# Mutating a minibinder against a mimivirus BTB domain

The target is the BTB domain of putative BTB/POZ domain-containing protein R765, from Acanthamoeba polyphaga mimivirus.

Target sequence: TNIQLVIKDDSNSITLNVNRDTLCSKIDYFNKMFNNFAESTKEIVSIYVLNAQIVRDLIDSKIYDREITAD

Starting 84-residue minibinder: NKSKEERKEKIISNNIDLSFALLGDPDPEFKEMIKERLINAKSKKEIKEVMKEYKEYAKEQGASKLMLQLIDSDKEEVIRLKLN

This is the structural model for those sequences.
């Protein structure tokens, strides 16, 4: 259920290992992406953005918030 | 020429979709309005006005400092993409 999310901009490529189900549940953009394609089983997913570092940090923050409640 | 502009529009549209999703995606009609205005904008002033409105919306939604930084970064990148 873990995938590699490759976040690219003009200058950088950043790879984030994430749980696919968590990504879909926390961020509707990815929910729509995976539900609109039979390719929901892909292990590597690439997105092109305008600022890869900030996007990665925001995605990581949303996922981290969920993980810290695992007590 | 037209293909080049279509690619820029797709990049902008996709980035705004992701940006709103990272914000919490609370109003899809506002999102589409922002996307349309950015795609149709033809000057630095117009781009700044649209992104200022988006930033104010984000502040009202309780956006984090990092989210506001993304909006500022996106503003500058859209200016470069459309006007260079």
């Amino acid at each position: 259920t873990n995938i590699q999310l490759v976040i690219k901009d003009d200058s950088n490529s950043i790879t984030l290992n994430v749980n696919r189900d968590t990504l879909c549940s926390k961020i509707d953009y990815f929910n729509k992406m995976f539900n609109n394609f039979a390719e929901s089983t892909k292990e590597i997913v690439s997105i092109y953005v305008l600022n890869a570092q900030i996007v990665r940090d925001l995605i990581d923050s949303k996922i981290y918030d969920r993980e810290i409640t695992a007590d | 020429n037209k293909s080049k502009e279509e690619r820029k529009e797709k990049i902008i549209s996709n980035n705004i979709d992701l940006s709103f999703a990272l914000l919490g995606d609370p109003d899809p009609e506002f999102k589409e309005m922002i996307k349309e205005r950015l795609i149709n904008a033809k000057s630095k002033k117009e781009i700044k006005e649209v992104m200022k409105e988006y930033k104010e919306y984000a502040k009202e939604q309780g956006a984090s400092k990092l989210m506001l930084q993304l909006i500022d970064s996106d503003k500058e990148e859209v200016i470069r993409l459309k006007l260079n």

The site is largely hydrophobic. Binder helix 1 lies against target Y29, F30, L50, L58 and I59, while helix 4 meets target L50, N51, I54, D57 and L58.

All structures and outcomes come from comparing computed models, not from measurements. Each variant is made from, and judged against, the best design so far: the incumbent.

## 1. What do N15Q, K31R and M67D do?

Result: The variant is predicted to bind far more weakly. Binder Q15 keeps the hydrogen bond to target L50's backbone, and R31 remains a positive charge near target K32. Binder D67 only grazes target L58, where methionine rested. A charge beside that leucine is a plausible cost, though it is not tested alone.

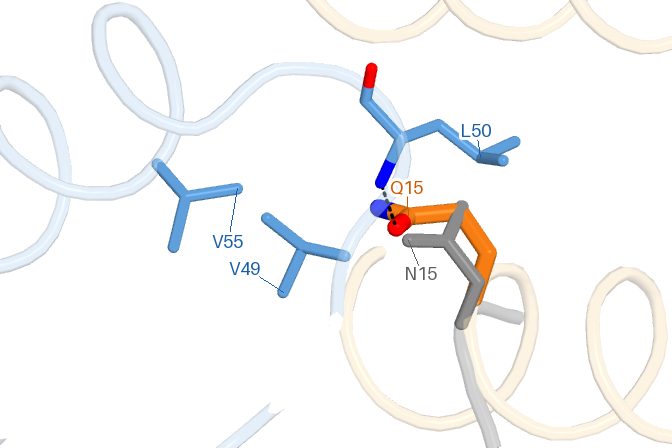
N15Q beside target V49, L50 and V55, with the old side chain gray, the new one orange and target residues blue. These views use one predicted model apiece and draw its polar contacts as dashes; the text counts only contacts that most of the models share.

## 2. How do M67I and E77P fare?

Result: The modelled interaction gets weaker. Binder I67 and P77 still touch target L58 and L50, respectively, but binder L22 loses target I59. Proline lacks a backbone NH and may distort helix 4.

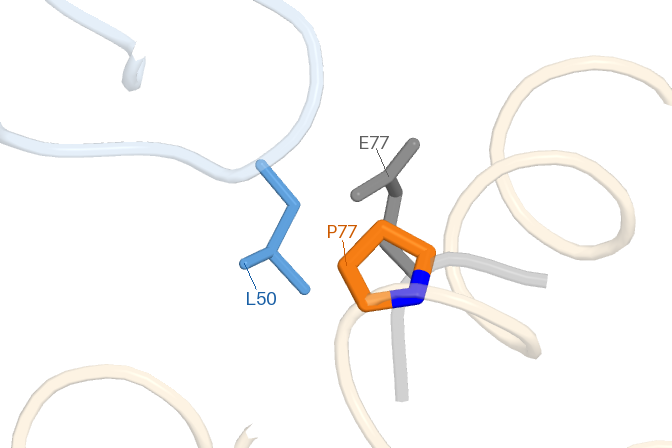
E77P beside target L50.

## 3. What about L22M and L66S?

Result: By the model, binding is less likely. Binder M22 keeps leucine's partners, target L58 and I59. Binder S66 retains target L58 but gives up I54 and D57, and binder M67 slips off target L58. Serine is probably too small and polar for this patch.

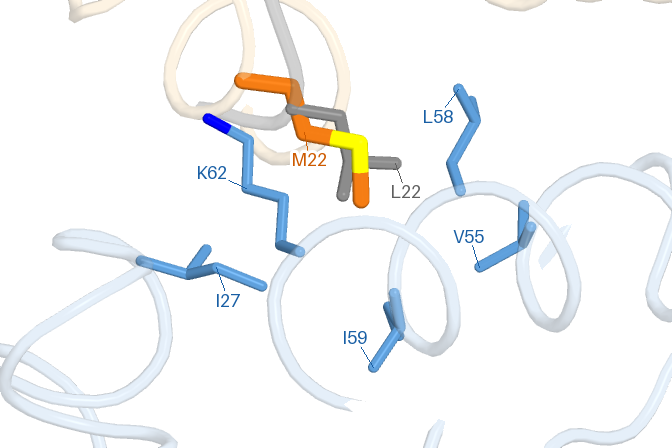
L22M among target I27, L58, I59 and K62.

## 4. What follows from N15D, L18P and L66F?

Result: Predicted binding is much weaker. The model cannot place the binder reliably, so the new contacts are unknown. Binder L18 normally sits against target Y29 and F30, and proline could both remove that packing and bend helix 1.

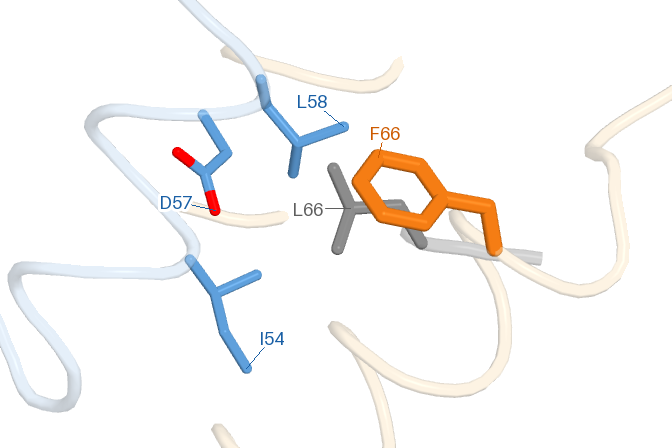
L66F overlaid on the incumbent's pose, near target I54, D57 and L58.

## 5. What happens with L22G and L70V?

Result: This variant is far less likely to bind, by the model, and its position is uncertain. In the incumbent, both binder leucines touch target L58. Shrinking them together presumably leaves hydrophobic surface uncovered.

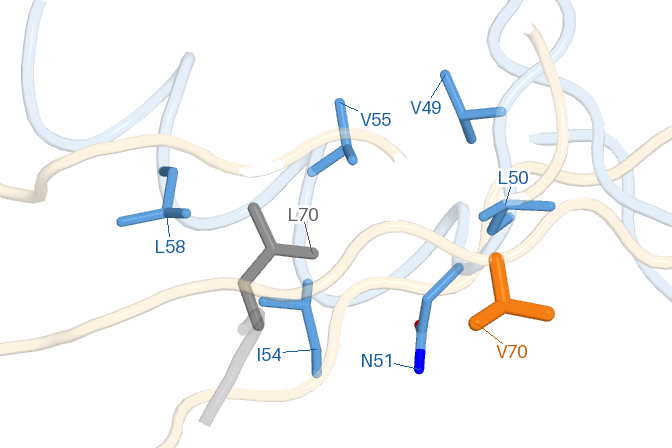
L70V overlaid on the incumbent's pose, near target I54, V55 and L58.

## 6. How do D17Q, A21I and L22F compare?

Result: The modelled interaction weakens sharply, leaving no dependable structure. Binder D17 and A21 originally meet target Y29, and binder L22 meets target L58 and I59. Larger side chains may crowd this face of helix 1.

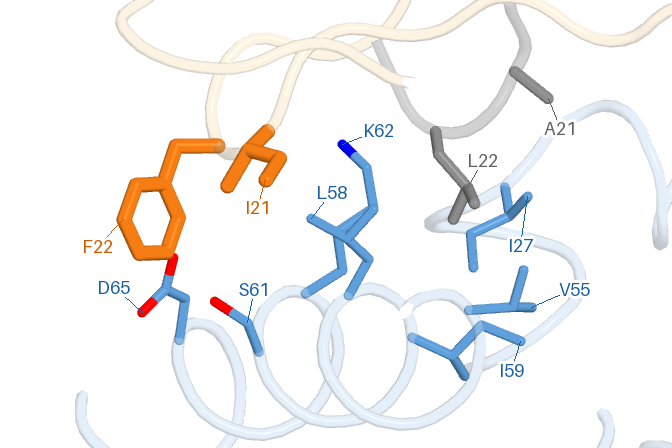
L22F and A21I overlaid on the incumbent's pose, near target I27, L58, I59 and K62.

## 7. What do L18V, L66F and D74T change?

Result: Binding is predicted to be far weaker. No trustworthy arrangement emerges. Valine at binder position 18 may fall short of target Y29 and F30, while phenylalanine at 66 may fit poorly against target I54, D57 and L58.

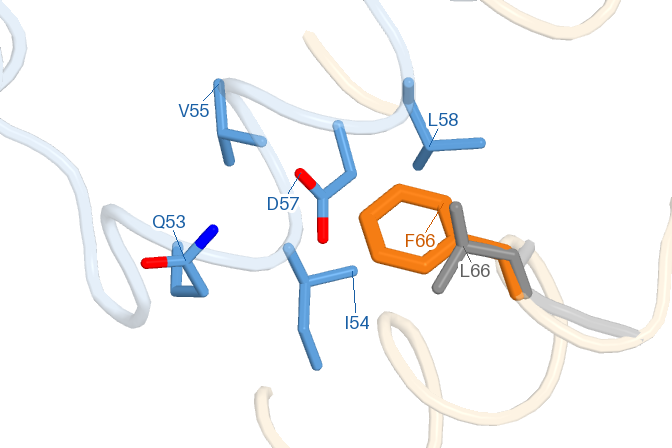
L66F overlaid on the incumbent's pose, near target Q53, I54, D57 and L58.

## 8. What about S13N and N15I?

Result: The model rates binding much less likely and cannot settle on a placement. Binder S13 has no consistent target partner, so suspicion falls on binder N15, whose hydrogen bond to target L50's backbone an isoleucine side chain cannot make.

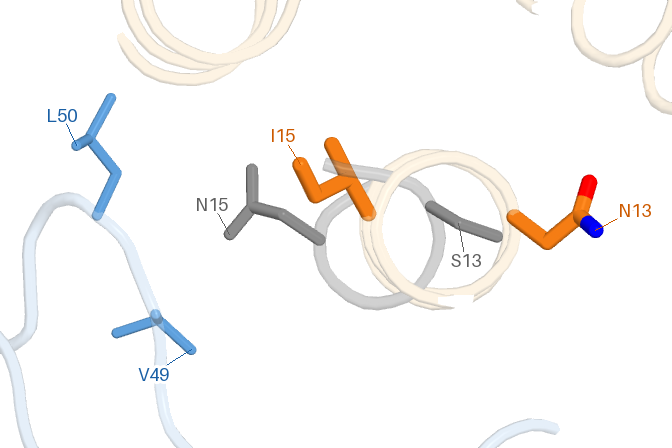
N15I and S13N with target V49 and L50.

## 9. How do D17I, A21Y and L66Y fare?

Result: The computed interaction is far weaker, and its geometry is unresolved. Tyrosine adds bulk where binder A21 meets target Y29 and where binder L66 meets target I54 and L58. Crowding at either spot is possible.

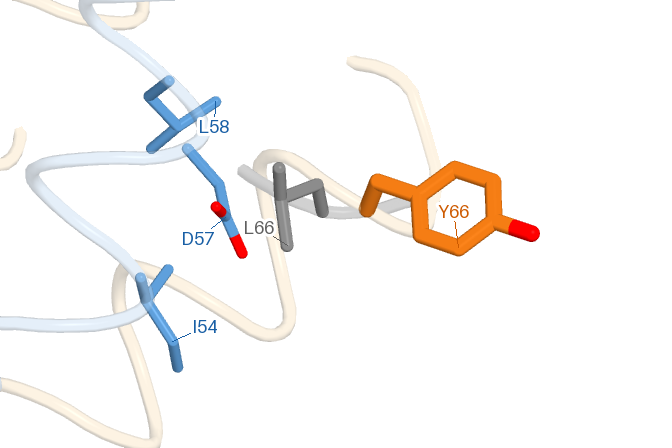
L66Y overlaid on the incumbent's pose, near target I54, D57 and L58.

## 10. What happens with A21S and V78I?

Result: The variant is predicted to bind more tightly and becomes the incumbent. Binder S21 keeps alanine's contact with target Y29 and adds hydrogen bonds to the backbone of target D28 and Y29. Binder I78 rests against target L50, which valine only brushed. Either gain could outweigh the loss of binder N15's hydrogen bond to target L50.

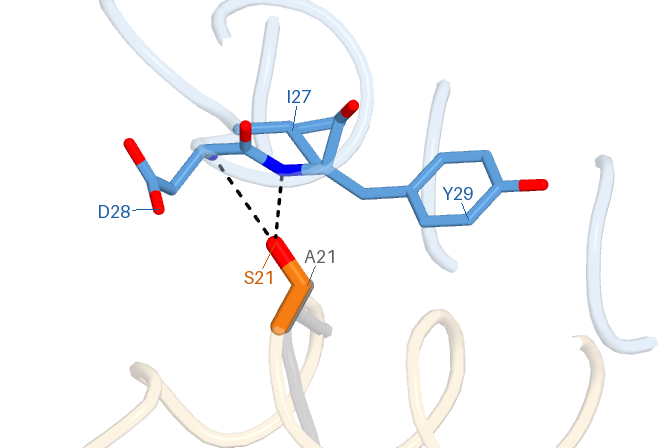
A21S beside target I27, D28 and Y29.

## 11. What do M67F, Q69K and E77K do?

Result: The modelled interaction gets stronger, and all three mutations carry forward. Binder E77 sat near the similarly negative target D10. Lysine removes that pairing, keeps touching target L50 and hydrogen-bonds to its backbone.

Binder K69 leans on target I54, which glutamine hardly reached, and binder F67 stays on target L58. Binder L18 also trades target V55 for F30. Charge relief and closer packing may both help, but their shares cannot be separated.

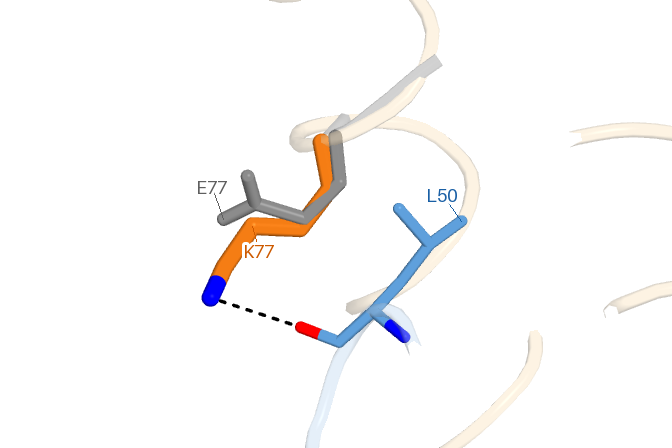
E77K beside target L50.

## 12. How do V50A and K75A compare?

Result: Predicted binding is essentially unchanged, so the incumbent stays. Neither binder position makes lasting contact with the target before or after, which likely explains the indifference.

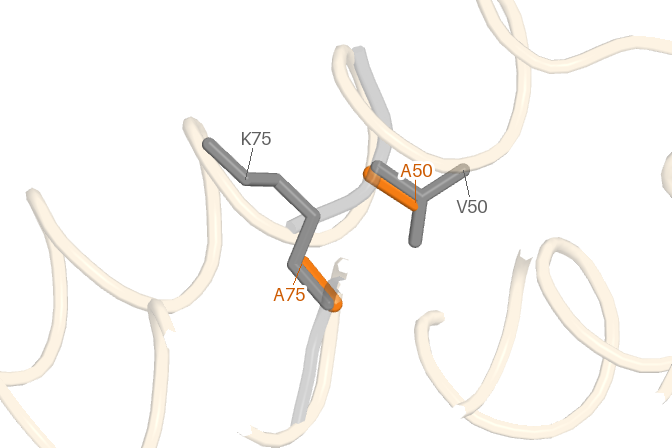
V50A and K75A, with no target residue near enough to draw.

## 13. What follows from D25E, L66M and D74E?

Result: Binding becomes far less likely, by the model. Binder E25 remains a negative charge near target D28, and binder E74 still touches target L50. Binder M66 keeps target D57 and L58 but loses I54 and I68. Leucine's branched shape may fit better, though these modest changes hardly explain so large a drop.

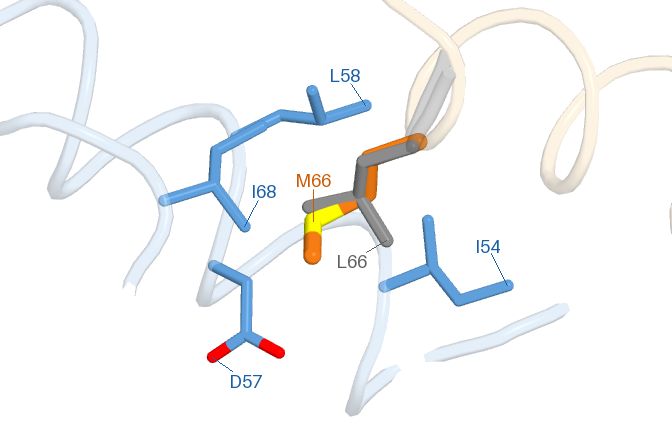
L66M among target I54, D57, L58 and I68.

## 14. What about S21M and D74E?

Result: The variant is predicted to bind much more weakly. Binder M21 touches target Y29 and K32 but forfeits serine's hydrogen bonds. Binder D17 and L18 also lose target Y29 and F30, respectively, suggesting that methionine displaces helix 1. D74E preserves contact with target L50, but it appears in the previous variant too and may share the blame.

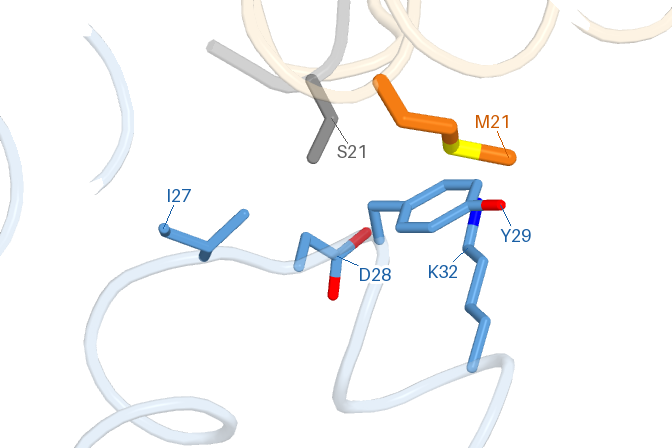
S21M beside target D28, Y29 and K32.

## 15. What do D25P and L70F change?

Result: The modelled interaction gets far weaker, with no reliable complex to inspect. Binder L70 nestles among target I54, V55 and L58, where a ring may not fit. Proline removes the negative charge near target D28 but could strain the binder's loop.

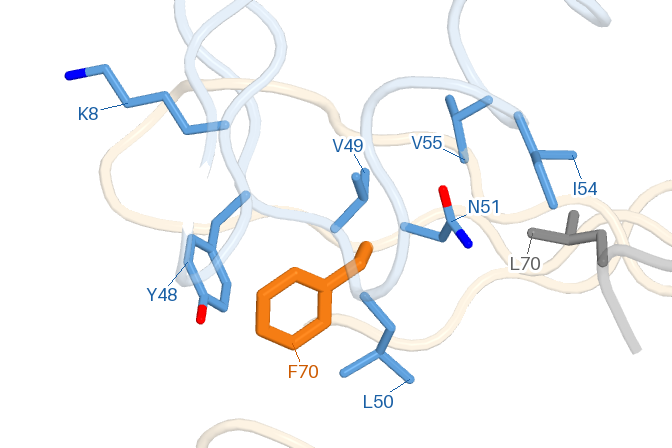
L70F overlaid on the incumbent's pose, near target N51, I54 and V55.

## 16. How do D25N, L70I and S73Y fare?

Result: Expected binding weakens greatly. Binder N25 swaps repulsion for a hydrogen bond with target D28, and binder Y73 keeps the hydrogen bond to target N51 while adding packing there and on target I54. However, binder I70 loses target V55, and binder L66 leaves target I54, D57 and L58. The additions apparently cannot make up for that lost packing.

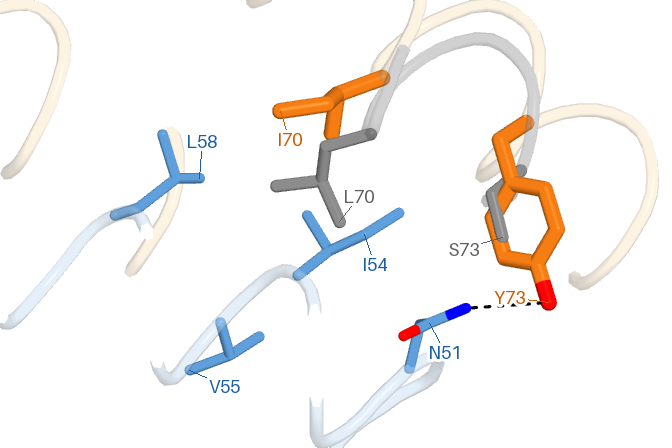
L70I and S73Y beside target N51, I54, V55 and L58.

## 17. What happens with N14F, N15Y and K69W?

Result: The model finds this variant much less likely to bind. The original binder residues lie by target Y29, L50 and I54, respectively. Aromatic replacements may be too bulky, but without a credible placement that remains a guess.

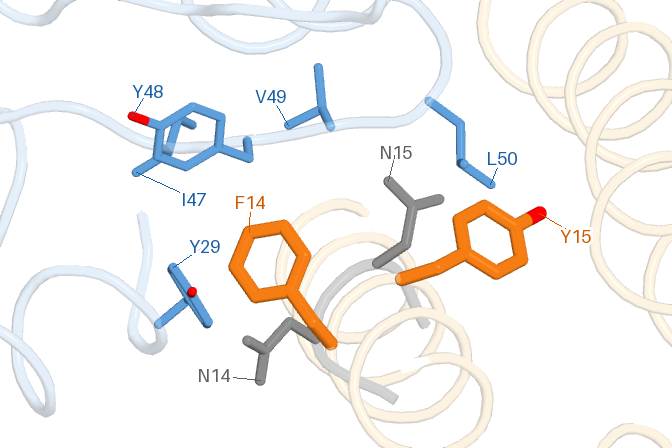
N14F and N15Y with target Y29, Y48 and L50.

## 18. What do D17L, S21P and L66Q do?

Result: Predicted binding is far weaker, and the new contacts cannot be read with confidence. Proline removes binder S21's hydrogen-bonding hydroxyl and may kink helix 1. Glutamine puts a polar group where binder L66 met target I54, L58 and I68.

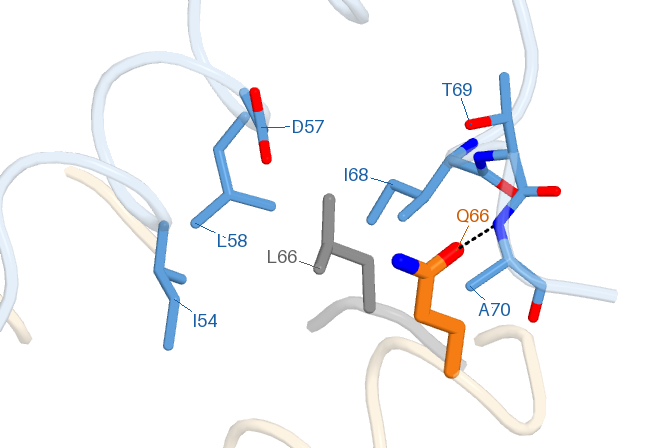
L66Q near target I54, D57, L58 and I68.

## What this target wants

The best design is variant 11, which carries A21S, M67F, Q69K, E77K and V78I. It is predicted to bind far more tightly than the start, with a confidently modelled interface.

Final sequence: NKSKEERKEKIISNNIDLSFSLLGDPDPEFKEMIKERLINAKSKKEIKEVMKEYKEYAKEQGASKLFLKLIDSDKEKIIRLKLN

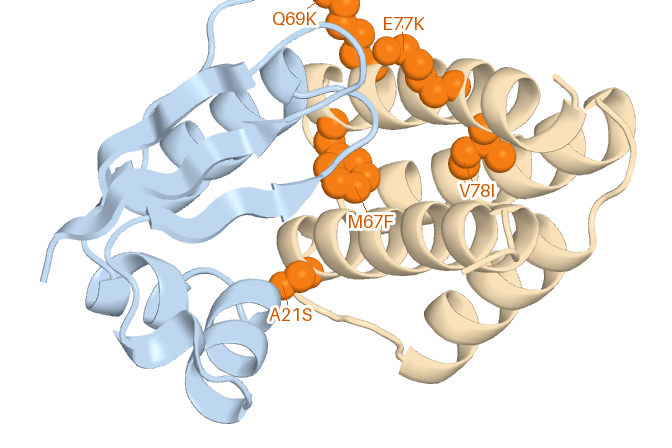
The final complex, with the target pale blue, the binder pale orange and side chains changed from the start as orange spheres.

The predictions favor leucines at binder positions 18, 22, 66 and 70, covering the target's hydrophobic surface around Y29, F30, I54, L58 and I59. Phenylalanine at binder position 67 and isoleucine at 78 add cover on target L58 and L50.

Around that core, they favor a small hydrogen-bonding serine at binder position 21, facing the backbone of target D28 and Y29. Lysines suit binder positions 69 and 77, reaching target I54 and L50, while binder S73 hydrogen-bonds to target N51.

Because the mutations come in groups, these preferences are inferences. The predictions argue against prolines in the contact helices, bulky residues at binder position 21, acidic residues beside target L58 or D10, and changes to the size, shape or polarity of the core leucines.